The target is a phosphotyrosine protein phosphatase I domain-containing protein.

Target sequence: MGGDPPLRRFSFYIPSPSPSKSNPIQSTTTPQESATMSDIMFACIHNAGRSQMAAAFFNRHKTQPSIKGISAGTNPATEVHPVVREIMLEVGIDLSNMTPVKLTTELAQTVSTIVTMGCGETCPYVPGVKIVDWAIEDPKNKSVDEARVIRDVIEQRIKDFIAENKY

Starting minibinder: NLEILDKMIKRLEKMLEKLQKKIDKQYEKVKTSSNPKKDMEMLRKLLKEFWRIFRILRIVKQMRQQAIQQ

A model of the two together, with the target as the first chain:
Amino acid sequence: MGGDPPLRRFSFYIPSPSPSKSNPIQSTTTPQESATMSDIMFACIHNAGRSQMAAAFFNRHKTQPSIKGISAGTNPATEVHPVVREIMLEVGIDLSNMTPVKLTTELAQTVSTIVTMGCGETCPYVPGVKIVDWAIEDPKNKSVDEARVIRDVIEQRIKDFIAENKY
Amino acid sequence: NLEILDKMIKRLEKMLEKLQKKIDKQYEKVKTSSNPKKDMEMLRKLLKEFWRIFRILRIVKQMRQQAIQQ
């Protein structure tokens, strides 16, 4: 069970040289927490399973505090899948306050890389933003045990991804 | 077998990387073009090819995953 072995290709993500995305800095002298060219987007269709788990594990395991994992869906659901909330809580991650969000061009412009898990053709193309794909099985409509396997595959893939890219 | 699939994956990934560089350059060309209709048509063709190869890569990765599980 599980997706492809770690995709070494996406580990060679090169940060964009231009931090011209989203410009909260121009509005005041107060520093604002904003997306950077090094931030990573995890995307699936509904933003209710795979991408939610991937972003949560990225933020748990990353070693660089300034880099964020965010997630979105090309056709977002109304809520994170109940089975996904359950199995993530088992490993100490509470997704109860997460609401699926739309992957818009504006949001895609705020990151350096989009990791897709089943939504590639519908993902907006943004110049300078690398798109890589992970072959991860959809946990929706799986048994809880099958969803746990998918969760653990995603966590291992995230750990490999962080190590390969020194996040 | 897995070796063939791995070679196909690496080749497809290289094609996507090269194609993304072409697409990004074409985006810049459209911004300054004296013939924007023609340059936009080239951009559309490049994007269509990028997503076509991306879909093929996904299929090959799925085949590799099935081969591992057998």

All structures here are computed rather than measured, so every effect on binding is a prediction.

## Variant 1

Q: What does E13F, in the binder's first helix, do?

A: Computed binding goes down. E13 has no steady contact with the target, and with phenylalanine there the binder cannot be placed reliably. No lost contact explains this, though trading a soluble, charged side chain for a greasy ring may be unhelpful here. The starting design remains the reference for comparison.

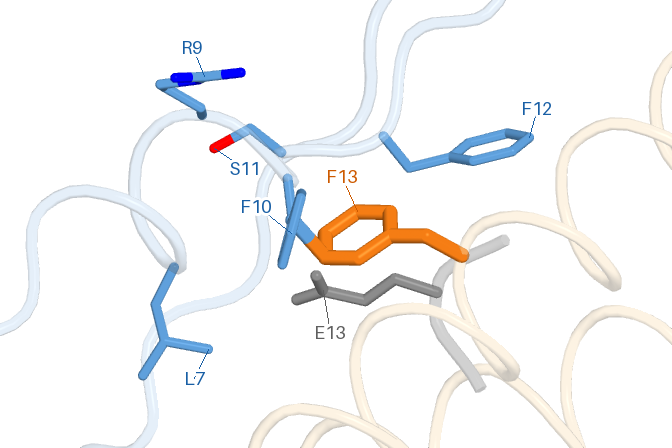
E13F near target R9, F10 and F12, with the old side chain gray, the new one orange and target residues blue. Only one of the repeated predictions is pictured each time, with dashes for its possible hydrogen bonds; the text goes by what most predictions agree on, which may be fewer bonds.

## Variant 2

Q: How does the binder fare with K37E/R58H, both in helix 2?

A: It comes out ahead in the prediction. R58 rests against target D133 and forms a salt bridge with it. The shorter H58 hydrogen-bonds to D133 instead and lies against both it and target A135. Position 37 makes no steady contact before or after, and the binder shifts on the target. Histidine may fit more snugly, but the gain cannot be assigned to either substitution alone. Both enter the reference.

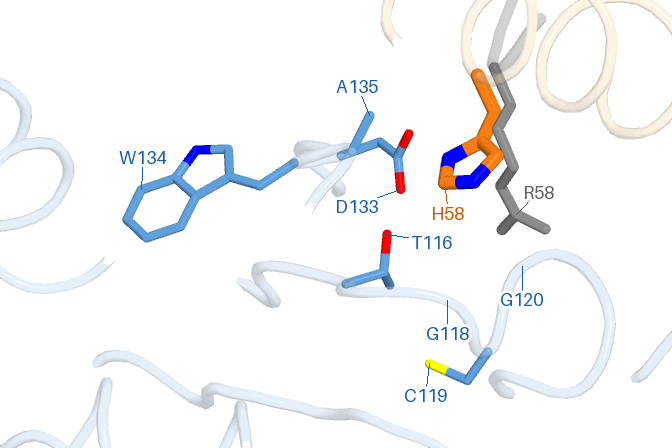
R58H with target D133, W134 and A135.

## Variant 3

Q: What happens with I23P/L47K, one substitution in each helix?

A: The pair is predicted to destabilize the complex greatly. Binder I23 and L47 both press against target Y125, and the variant has no dependable docking position. Proline tends to break helices, while lysine brings charge to a hydrophobic contact, so either could be responsible. The reference stays.

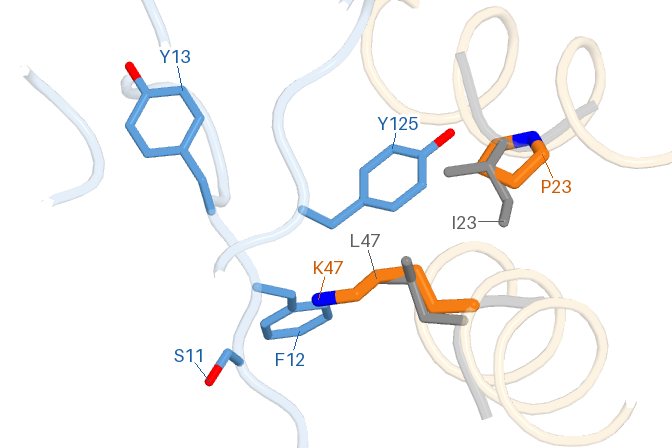
I23P/L47K near target F12 and Y125, with the variant laid onto the earlier design's pose.

## Variant 4

Q: And D24E/Y27R/F50W?

A: Predicted binding is much weaker, and the set is dropped. In the reference, D24 hydrogen-bonds to target Y125 and the backbone of G128, and touches P127. Binder Y27 lies against target Y125 and P127, and binder F50 also meets Y125. The variant's placement is uncertain. A longer acid, a charged chain in place of a ring, and a bulkier aromatic could each upset the fit around this target loop.

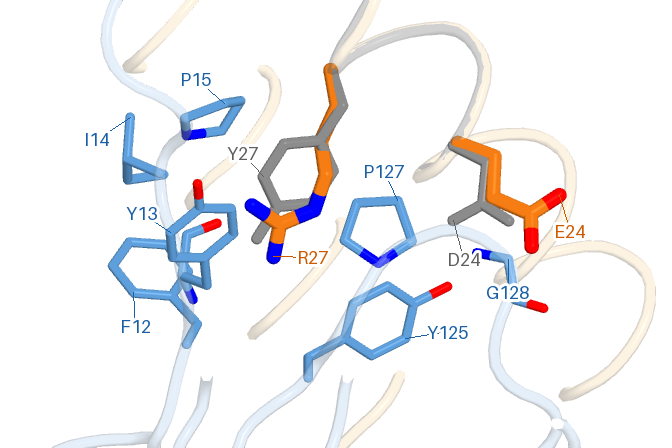
D24E and Y27R near target Y125, P127 and G128, with the variant laid onto the earlier design's pose.

## Variant 5

Q: What comes of two tyrosines in helix 2, F54Y/Q62Y?

A: The calculation strongly disfavors them. Binder F54 covers target T116, G120, I131 and D133, whereas Q62 only grazes target A135. No reliable binding arrangement emerges for the variant. The added hydroxyl at 54 may lack room or a partner, although Q62Y could also contribute. Neither is kept.

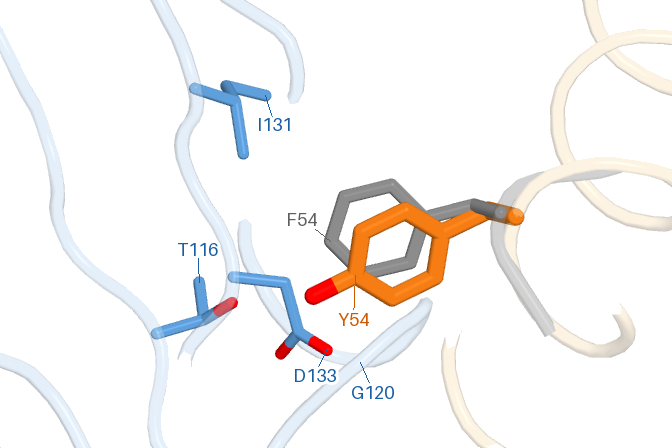
F54Y among target T116, G120, I131 and D133, with the variant laid onto the earlier design's pose.

## Variant 6

Q: Where does I23W/F54H leave the binder?

A: Far behind the reference in the prediction, with no trustworthy docking position. Tryptophan may crowd the spot where binder I23 meets target Y125. Histidine keeps a ring at 54, but a smaller, more polar one that may cover target G120 and I131 poorly. The two effects cannot be separated, and both substitutions are discarded.

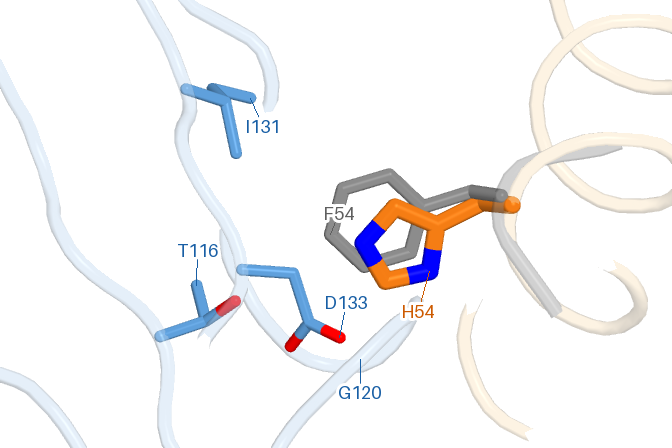
F54H beside target T116, G120, I131 and D133, with the variant laid onto the earlier design's pose.

## Variant 7

Q: What does F54K do on its own?

A: Computed binding goes down sharply. Lysine could in principle pair with target D133, but the binder no longer settles into a clear position. This single substitution shows that position 54 matters, probably because a flexible, charged chain cannot replace a flat ring over target T116, G120 and I131. F54 stays.

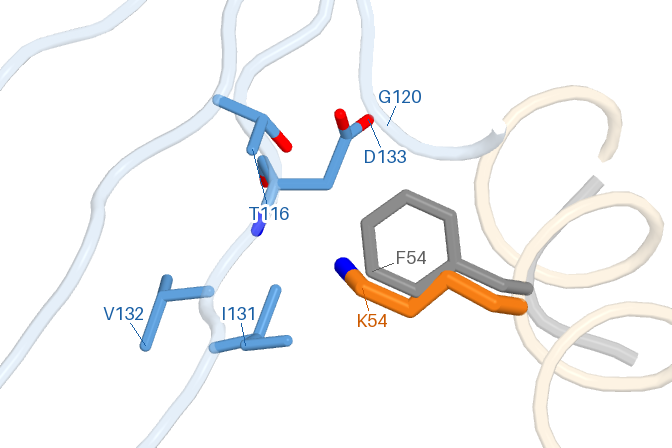
F54K with target T116, G120, I131 and D133.

## Variant 8

Q: How about F50I/F54S, a turn apart on helix 2?

A: Predicted binding is far weaker. The binder gives up the ring that meets target Y125 and the one that covers target G120 and I131, and its placement becomes unreliable. Both replacements are smaller, and serine is polar, so lost hydrophobic surface is a likely cause. The reference is unchanged.

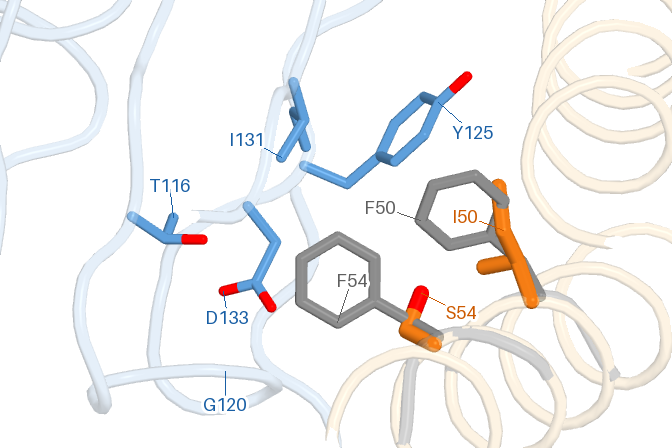
F50I/F54S near target G120, Y125 and I131, with the variant laid onto the earlier design's pose.

## Variant 9

Q: What follows from the charge reversal R44E in helix 2?

A: It is predicted to stabilize the complex. R44 has no steady target contact, while E44 leans on F10 in a loop near the target's N terminus. The binder shifts, and its M40 now touches target P6. Glutamate forms no salt bridge here, so the benefit may come from its carbon chain meeting the ring and from a better seating against this loop. R44E joins the reference.

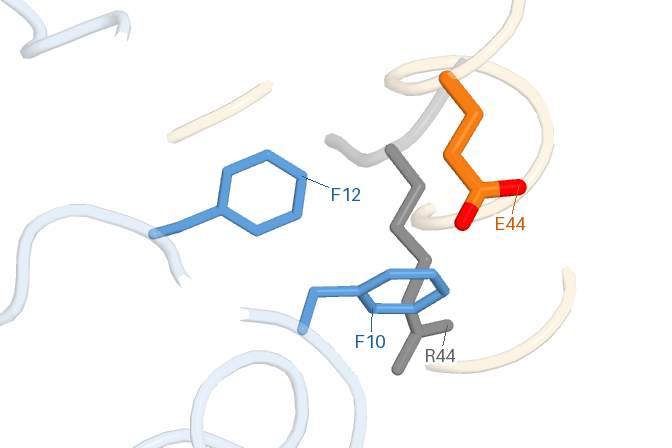
R44E with target F10 and F12.

## Variant 10

Q: What is the effect of V30T/W51Q, in helices 1 and 2 respectively?

A: The variant comes out far behind in the prediction. Binder W51 spans target G120, E121, Y125 and I131, whereas Q51 touches target F10 and F12 instead. Binder Y27 also loses target F12 and Y125, and binder M40 loses target P6. Position 30 has no steady contact in either form. That points to the missing tryptophan ring as the likelier cause, though it is not tested alone. Neither change is retained.

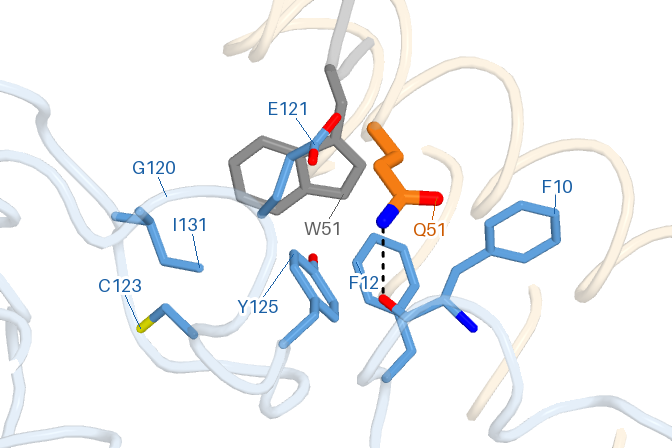
W51Q with target F10, F12, G120, E121, Y125 and I131.

## Variant 11

Q: What about Q69K, at the end of helix 2?

A: Computed binding is essentially unchanged. Q69 has no steady partner, and K69 forms a salt bridge with target E137. An ion pair near a chain end is probably exposed to water, which may explain why it adds so little. The reference keeps Q69.

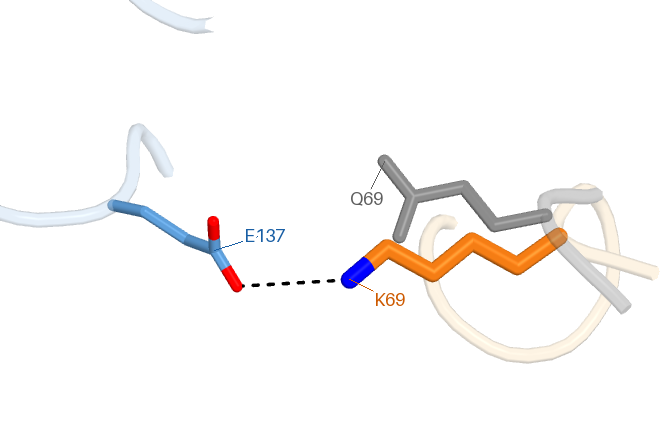
Q69K with target E137.

## Variant 12

Q: How does the calculation treat Q20E/E44G?

A: It heavily disfavors the pair, and the binder's position becomes doubtful. Q20, in helix 1, lies against target Y125 and hydrogen-bonds to it and to the backbone of target V129. Glutamate has a similar shape but lacks the amide's hydrogen-bond donor. Glycine at 44 removes the side chain that meets target F10 and may loosen helix 2. Either could do the damage, and both are dropped.

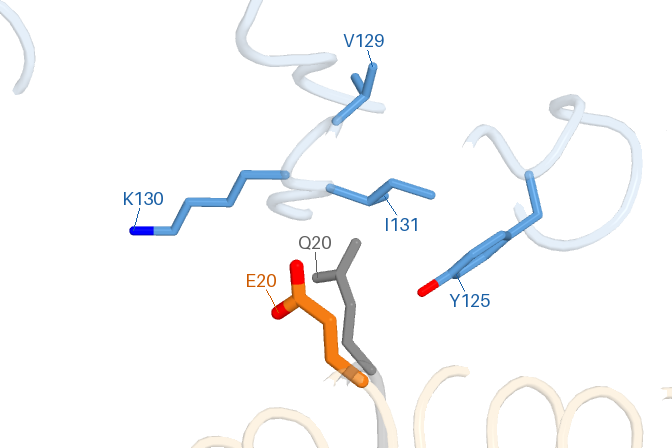
Q20E near target Y125 and V129, with the variant laid onto the earlier design's pose.

## Variant 13

Q: What happens with K31V/P36D, on either side of the turn between the helices?

A: The prediction is about level with the reference, which stays. Binder K31 touches target P15 and V31 does not, while position 36 has no steady contact either way. Binder M40 also loses target P6. These peripheral contacts appear to contribute little.

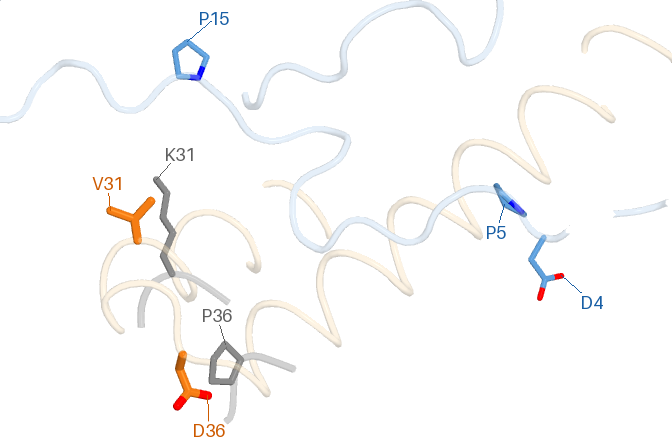
K31V/P36D with target D4, P5 and P15.

## Variant 14

Q: And Q20W/F54L?

A: Computed binding goes down steeply, with no reliable placement on the target. Bulky tryptophan probably cannot reproduce the hydrogen bonds from binder Q20 to target Y125 and V129. Leucine keeps position 54 hydrophobic but lacks a flat face to lay over target G120 and I131. Their separate costs are unknown, and neither is kept.

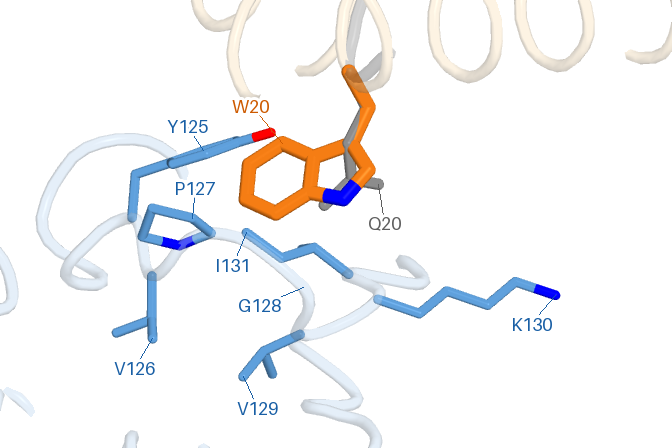
Q20W near target Y125, V129 and I131, with the variant laid onto the earlier design's pose.

## Variant 15

Q: What does Y27A/F54V do?

A: It is predicted to destabilize the complex substantially. Binder Y27 reaches target F12, Y125 and P127, but alanine retains only P127. Binder F54 covers target G120, I131 and D133, but valine retains only D133. Both smaller side chains give up nonpolar contacts, which plausibly explains the loss. The reference keeps both rings.

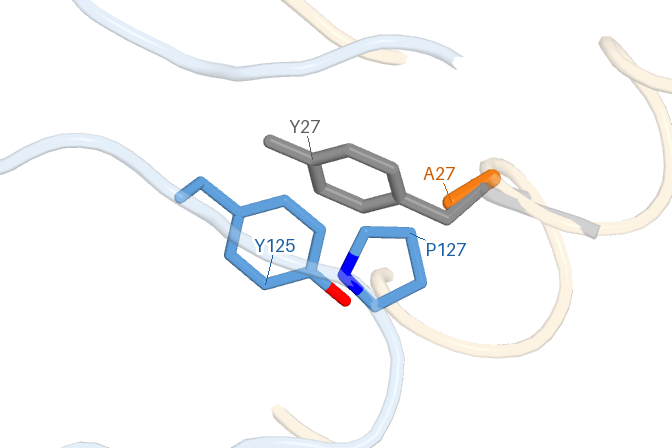
Y27A with target Y125 and P127, with the old binder laid onto the new pose.

## Variant 16

Q: How do two tryptophans in helix 2, M40W/E44W, fare?

A: Predicted binding is much weaker. Position 40 trades target P6 for F12 and I14, and position 44 trades target F10 for P6. Meanwhile, binder Y27 loses target Y125. The large rings do find partners, but they may rearrange the target's N-terminal loop at the expense of the central contacts. The pair is set aside.

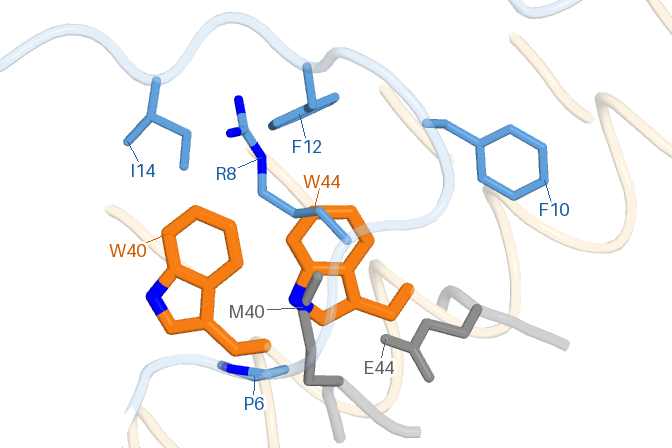
M40W/E44W with target P6, F10, F12 and I14.

## Variant 17

Q: What is the result of Y27P/L47I/F54P?

A: The calculation disfavors it by a wide margin and gives no dependable docking position. Each helix receives a proline, which can distort the backbone, in place of a ring: Y27 against target F12, Y125 and P127, and F54 against target G120, I131 and D133. L47I also reshapes a contact with target F12 and Y125. The prolines are the likelier culprits, and none of the changes is kept.

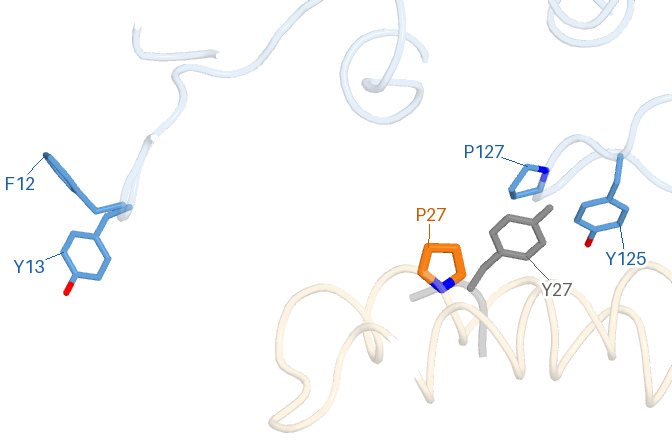
Y27P near target F12, Y125 and P127.

## Variant 18

Q: What comes of E17D/M40A/Q69K?

A: Computed binding goes up, and the variant becomes the reference. In helix 1, E17 has no steady contact and D17 just brushes target K130. Position 40 moves from target P6 to F10 on becoming alanine, and K69 again pairs with target E137. Elsewhere, binder V30 gains target I14, binder E44 gains target F12, and binder E41 forms a salt bridge with target R9. The small alanine may let the target's loop settle closer. Q69K alone makes little difference, but no substitution here can be singled out as the cause.

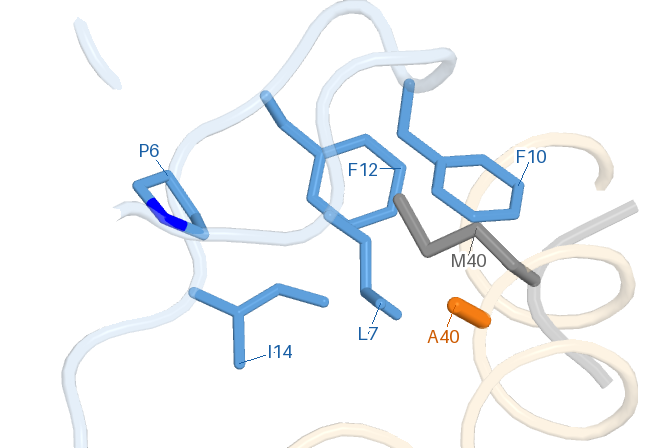
M40A with target P6, F10, F12 and I14.

## The resulting design

Variant 18 is the best overall, carrying E17D/K37E/M40A/R44E/R58H/Q69K. Its predicted binding is far stronger than the starting design's, and its interface is modelled with confidence.

Final sequence: NLEILDKMIKRLEKMLDKLQKKIDKQYEKVKTSSNPEKDAEMLEKLLKEFWRIFRILHIVKQMRQQAIKQ

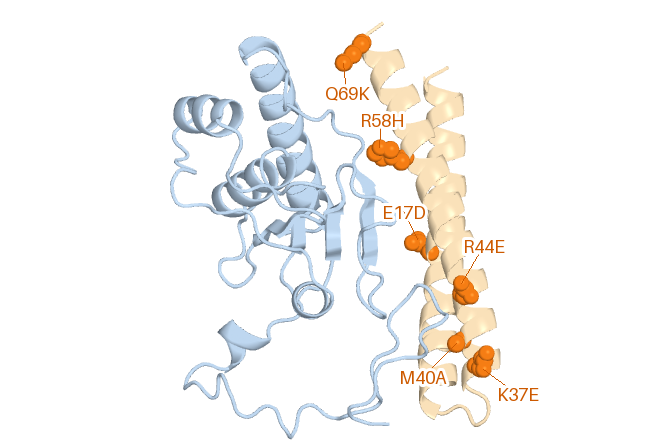
The final complex, with the target pale blue, the binder pale orange and side chains that differ from the start as orange spheres.

## What this target wants

The predictions favor surrounding target Y125 with hydrophobic side chains, supplied by binder I23, Y27, L47, F50 and W51. Binder Q20 and D24 add hydrogen bonds to that tyrosine and the nearby backbone. Large aromatics, W51 and F54, suit the surface around target G120 and I131. Every variant replacing F54 falls far behind in the prediction, though only lysine is tested alone.

Along the target's acidic edge, the favored design uses binder R55 against target E121, and binder H58 and K61 against target D133 and its backbone. The salt bridge from binder K69 to target E137 appears optional.

Facing target R9, F10 and F12, the predictions favor glutamate over arginine at binder position 44. The best design also has a small A40, with L43 against target F12 and both E37 and E41 paired with target R9.

The calculations argue against prolines within the helices, smaller or charged replacements for the central hydrophobic residues, changes to the hydrogen-bonding Q20 and D24, and paired tryptophans at 40 and 44. Most of these warnings come from combined substitutions, so they apply more firmly to regions than to single residues.